# Reading a nanobody interface with protein deglycase

The target was protein deglycase, in a sequence that may represent just one domain of the protein. Its binding site combined a hydrophobic strand, whose backbone was available for hydrogen bonding, with neighbouring loops and helices.

Target sequence: MAAKRALVILAKGAEEIETVVPTDLLRRAGITVTVAGLTCKGPVTCSRDVVICPDCSLEDAAKQGPYDVIVLPGGNLGAQNLAEVPQLC

Starting nanobody (VHH) sequence: QVQLVESGGGLVQAGGSLRLSCAASESSLRILFFGWFRQAPGPEREFVATILKSGIFTYYRNSVKGRFTISRDNAKNTVYLQMNNMKPEDTAVYYCAAASGGILLPPGGYDYWGQGTQVTVSS

Folding the sequences together gives this model.
């Protein structure tokens, strides 16, 4: 199977399960998965207060394509942050 | 619920430009991203471009990168596709789509679709 690439976009308030489960399953399947922080690469506090450290910023991840799949985890606060103009780190 | 209406399609000469618009009937807090797809004669809708509602992230099909630009106007609930340096292979029906989350590249990741607008590029 040719190497596939996935991007998971992580914002503050995202659902941890919807972030971690796809990342785990895709990596077990041999897919290269980049977890990218919406605004920067620093720690992200998710909807249940789990802190996840992304692999890089979304800006940096956008330079690394192409991607075969791009995942946007849900969550009320994560959805709100994805919809709003981001603040600097 | 959310209705999407495309406009701006038509006939253009190779090398020319067109700007497509996609007006959403309302702003929904649940809509997280928009996409443009196209369908030439054949079975598949082909991904063209996607944008997060915030505008912070855009992603393009490789064959249109550098020629097409997706953008949005929050005040007008409208998404645009600026298509420059158009080629005959860009001829297709173009569809606007929107989604509340999930997966951005396949058409199955989108919940709402417009009815399409024809774009024809003559040589």

All structures and binding outcomes described here were predicted by computation rather than measured. Residues are numbered sequentially along each chain, not by an antibody scheme. Each variant was made from, and compared with, the best design so far, called the template.

## CDR1 and the loop around target Leu72

The first mutation, L32R, replaced a CDR1 leucine that lay against target Leu72 and Ala79. The variant ranked far higher and became the template. Arg32 kept the Leu72 contact and hydrogen-bonded to the backbone of target Leu72 and Pro73. Elsewhere, binder Ile103 gained contact with target Val71, while some other packing was lost. Arginine probably suited this loop because its long stem can cover a hydrophobic residue while its tip reaches backbone carbonyls.

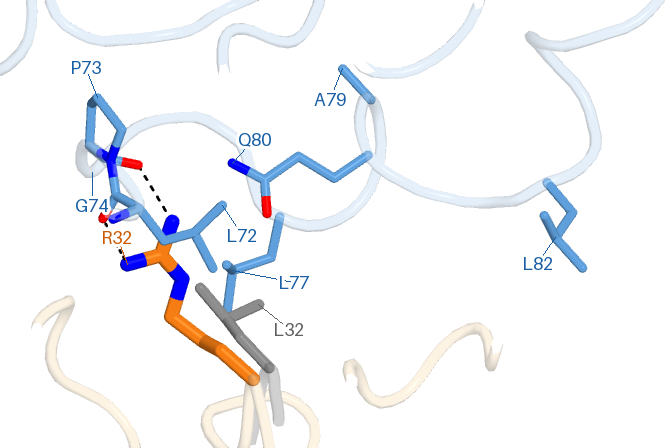
L32R near target Leu72, Pro73 and Ala79, with the old side chain gray, the new one orange and target residues blue. In every panel, a dashed line is a polar contact in that particular model; the text counts only contacts that most of the models share.

## CDR2 and CDR3 around the target strand

Y59L changed a CDR2 tyrosine that rested on target Tyr67 and Ile70 and hydrogen-bonded to the Tyr67 backbone. The result was a far poorer predicted binder. Leu59 retained only Ile70, and binder Ile56 and Phe57 lost packing, although new contacts formed elsewhere. Leucine may have been too small to replace the ring and support its neighbours.

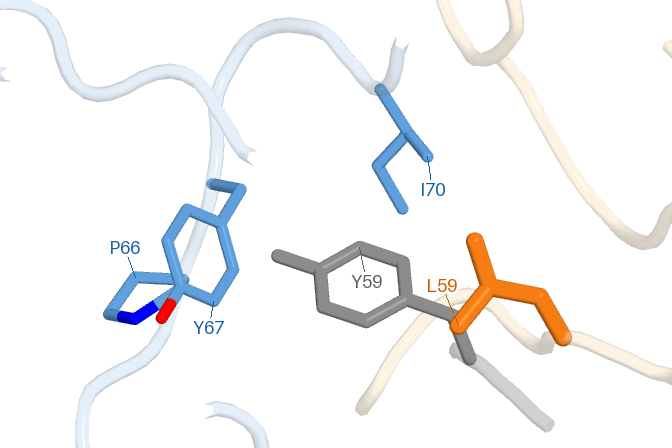
Y59L beside target Pro66, Tyr67 and Ile70.

In CDR3, L104K altered a leucine that met target Ile70 through both packing and a backbone-to-backbone hydrogen bond. This variant was far inferior by the score. It could not be placed reliably on the target, so its contacts are unknown. A plausible cause was the cost of burying a charge against a hydrophobic strand.

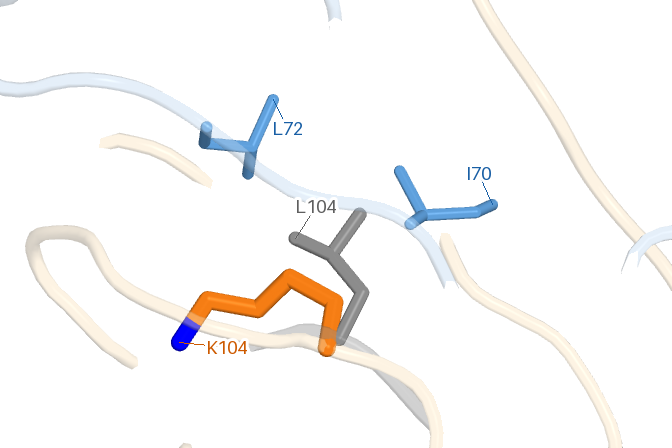
L104K with target Ile70 and Leu72.

I56A shortened a CDR2 side chain that leaned on target Leu38. It was predicted to be neutral, and the template stayed. Ala56 only grazed Leu38, suggesting that this contact contributed little.

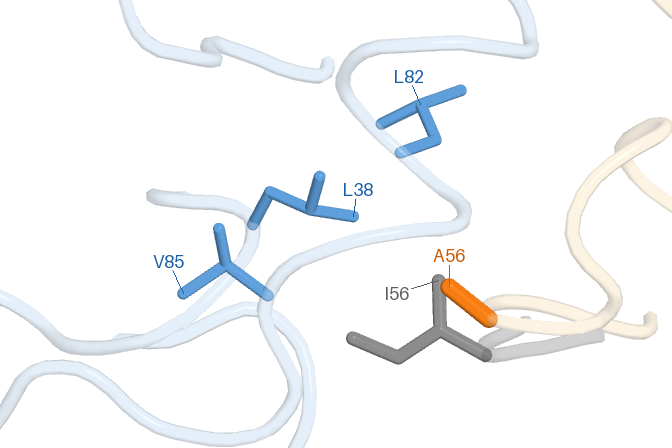
I56A near target Leu38, Leu82 and Val85.

I103L/P106S changed two CDR3 residues: Ile103 touched target Val71, while Pro106 had no lasting target contact. The pair outperformed the template in silico and was carried forward. Leu103 still met Val71, and Ser106 found no stable partner. Binder Phe33 regained a contact with target Leu72, while Arg32 lost its hydrogen bond to that residue, and packing against target Leu38 and Asp68 lapsed. These shifts do not explain the gain, and neither mutation can be credited alone.

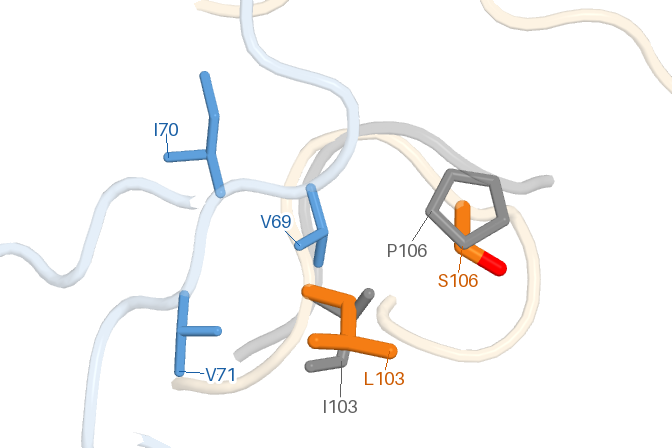
I103L/P106S along target Val69, Ile70 and Val71.

G101A added a methyl group to a CDR3 glycine that just brushed target Leu72. The variant was superior by the score and became the template. Ala101 made only faint contact with target Leu72, Pro73 and Gly74, and binder Ile56 returned to target Leu38. Alanine is less flexible than glycine, so it may have steadied the loop beside binder Gly102, which paired with the target backbone.

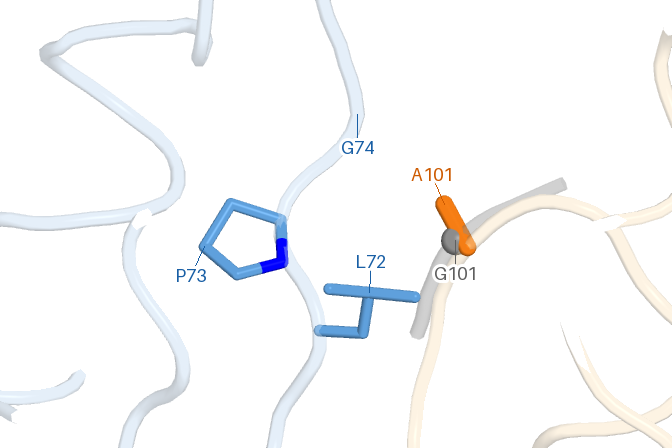
G101A next to target Leu72, Pro73 and Gly74.

L104M revisited the leucine that packed and paired with target Ile70. It ranked about level with the template and was not kept. Met104 preserved both interactions and also reached target Leu72. Taken with the lysine variant, this suggested that the position needed a nonpolar side chain but allowed some freedom of shape.

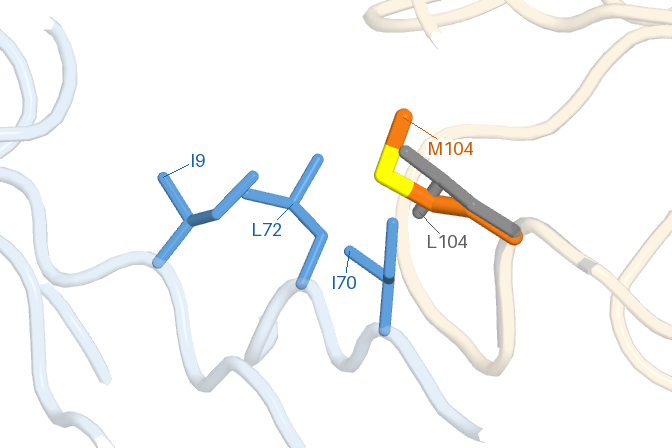
L104M among target Ile9, Ile70 and Leu72.

Y59W put a larger ring in place of the tyrosine that contacted target Tyr67 and Ile70. Predicted binding was essentially unchanged, so tyrosine remained. Trp59 lacked the hydrogen bond to the Tyr67 backbone but spread across target Ala62, Pro66, Tyr67 and Ile70. Leucine had also lost that bond and fared far worse, so broad aromatic packing may have mattered more than the bond, or compensated for it.

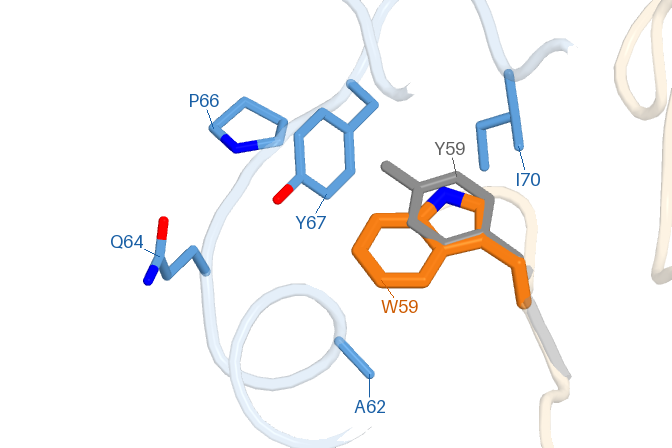
Y59W with target Ala62, Pro66, Tyr67 and Ile70.

## Near the helix bearing target Asn81 and Glu84

K53H exchanged a CDR2 lysine that had only marginal contact with target Glu84. The mutation was predicted to be neutral and was not retained. His53 lightly touched target Asn81 instead. Despite their opposite charges, the lysine and glutamate had probably not formed an important pair.

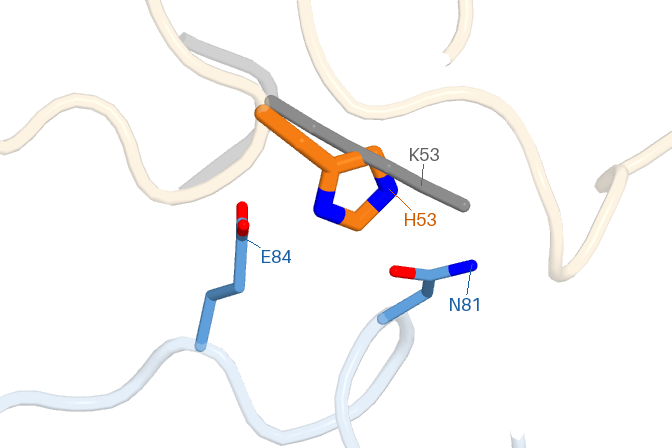
K53H near target Asn81 and Glu84.

Next door, S54D introduced a negative charge at a serine that, in this template, scarcely reached target Glu84. The ranking hardly moved, and serine stayed. Asp54 skimmed target Leu82 and may have remained exposed enough for water to accommodate its charge.

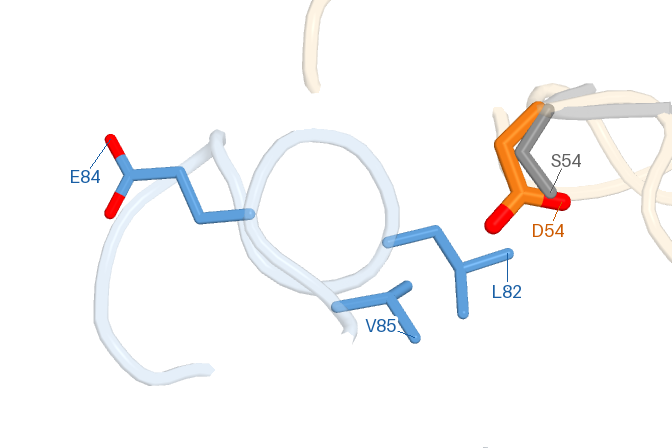
S54D beside target Leu82, Glu84 and Val85.

L29M replaced a CDR1 leucine in glancing contact with target Asn81. The variant performed like the template in silico and was set aside. Met29 made no persistent target contact, as might be expected at the rim of an interface.

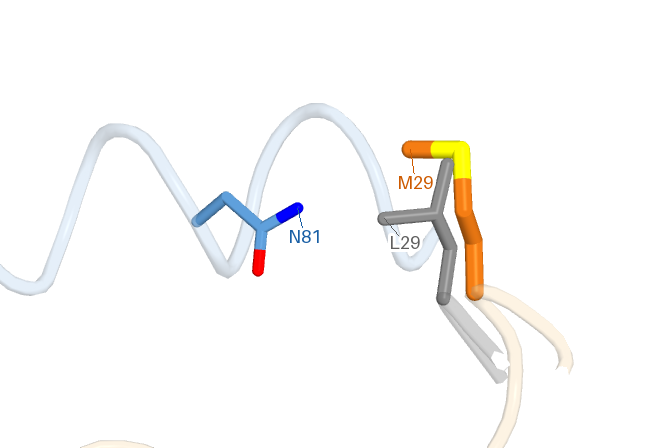
L29M with target Asn81.

## The strand and its surroundings, across the three CDRs

L105F enlarged a CDR3 leucine that sat against target Val69 and Ile70. It was predicted to be deleterious. Phe105 kept both contacts and added target Asp68, so the contacts alone do not account for the loss. The rigid ring may have fitted the strand less comfortably than leucine.

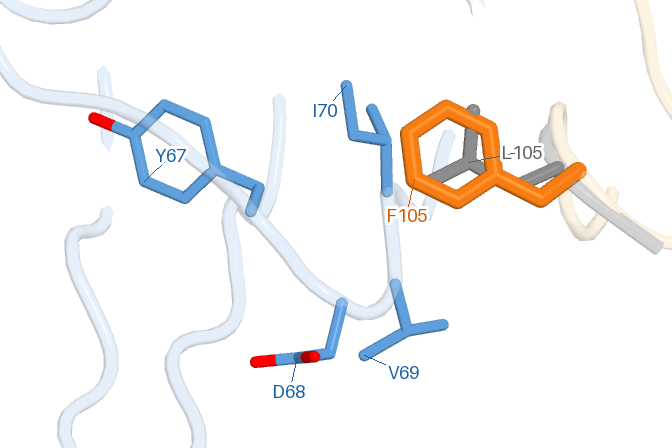
L105F along target Asp68, Val69 and Ile70.

L29F placed an aromatic ring at the CDR1 position where leucine grazed target Asn81. This gave a comparable predicted binder, and the template was unchanged. Like methionine, Phe29 found no steady partner, again suggesting that this position contributed little.

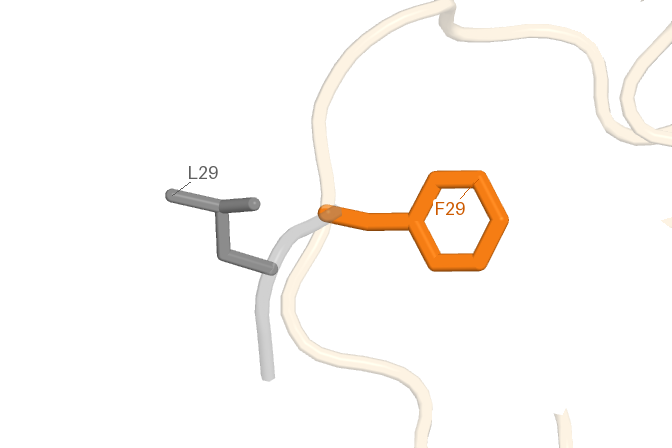
L29F, with the old binder laid onto the new pose.

R32Y/F57S changed CDR1 and CDR2 together. In this template, Arg32 lay against target Leu72 and Gln80 and hydrogen-bonded to Gln80 and the Pro73 backbone. Phe57 nestled among target Leu7, Ile9, Leu58, Ala62 and Ile70. The variant ranked far lower. Tyr32 contacted only target Gly78, and Ser57 hardly reached Leu58. Losing either the arginine's hydrogen bonds or the ring's hydrophobic burial could have been costly, but their shares cannot be separated.

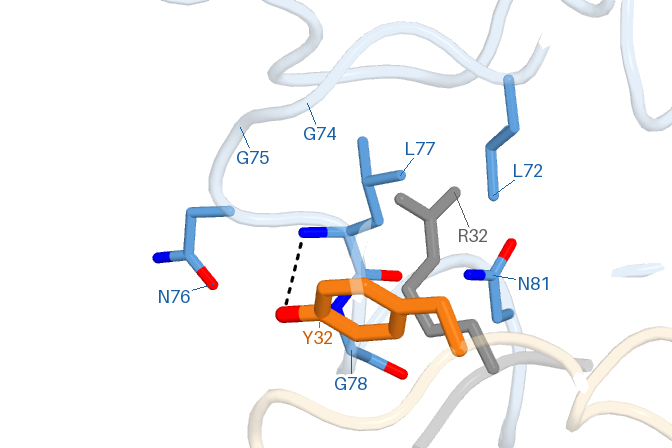
R32Y near target Leu72, Gly74, Leu77 and Gly78.

S100I put a branched hydrophobic residue in place of a CDR3 serine that lightly touched target Leu72. It was about equal by the score and was not adopted. Ile100 only brushed target Leu72 and Leu77, probably burying too little surface to matter.

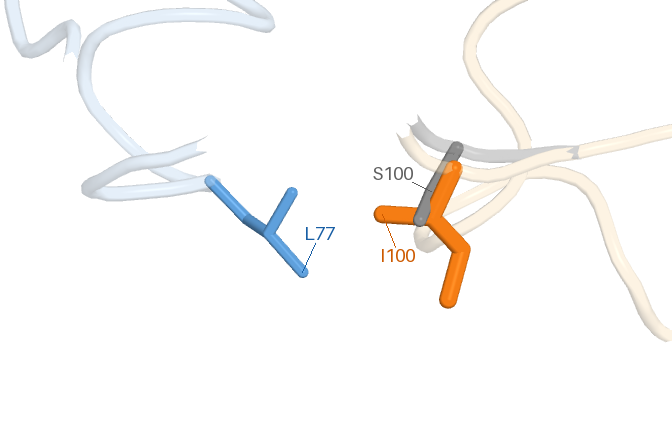
S100I beside target Leu77.

R32L/L52Y removed the arginine bonded to target Pro73 and Gln80, and enlarged a CDR2 leucine that loosely bordered target Leu38, Leu58 and Leu72. The pair underperformed in silico and was dropped. Leu32 kept only Leu72. Tyr52 met target Leu38 and hydrogen-bonded to Glu84, while binder Lys53 gained a salt bridge with Glu84 and a hydrogen bond to target Asn81. Binder Ile56 and Phe57 lost some packing. Given the earlier L32R result, removing arginine was the likely cost, while the effect of Tyr52 alone remained unknown.

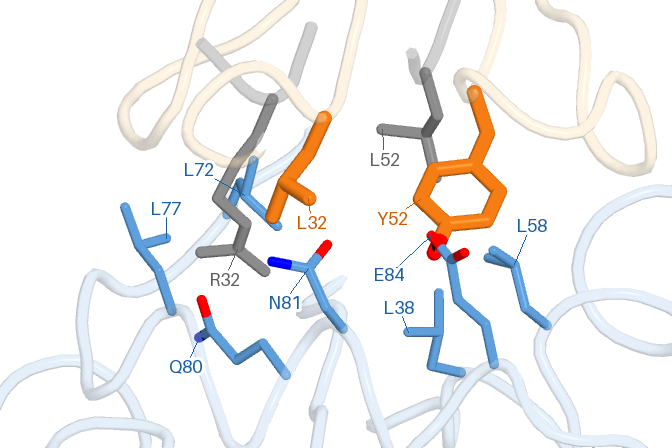
R32L/L52Y with target Leu38, Leu72, Gln80 and Glu84.

## The whole interface

The best design carried L32R/G101A/I103L/P106S. It ranked far higher than the starting nanobody, and its interface was predicted with confidence.

Final sequence: QVQLVESGGGLVQAGGSLRLSCAASESSLRIRFFGWFRQAPGPEREFVATILKSGIFTYYRNSVKGRFTISRDNAKNTVYLQMNNMKPEDTAVYYCAAASAGLLLSPGGYDYWGQGTQVTVSS

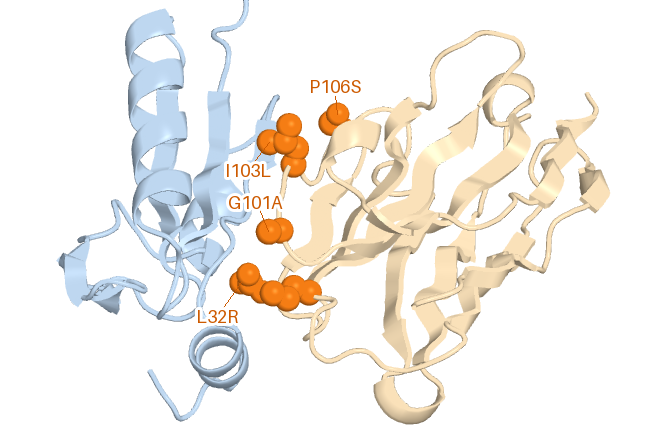
The final complex, with the target pale blue, the binder pale orange and the side chains changed by L32R/G101A/I103L/P106S as orange spheres.

The predictions favored a binder that paired with the target's backbone and covered the hydrophobic surface beside it. In CDR3, Gly102 and Leu104 made backbone hydrogen bonds to target Leu72 and Ile70, respectively. Around them, the preferred choices were alanine at 101, Leu103 together with Ser106, leucine or methionine at 104, and leucine at 105.

In CDR1, the predictions favored arginine at 32, able to hydrogen-bond to target Pro73 and Gln80. In CDR2, they favored a large aromatic residue at 59. Binder Phe57 covered the hydrophobic patch around target Ile9 and Leu58, although it was never mutated alone.

The changes to avoid, by these predictions, were lysine at binder position 104, leucine at 59, phenylalanine at 105, and giving up Arg32. The single mutations tried at peripheral positions 29, 53, 54, 56 and 100 made little difference, and extra contacts did not by themselves make a better predicted binder.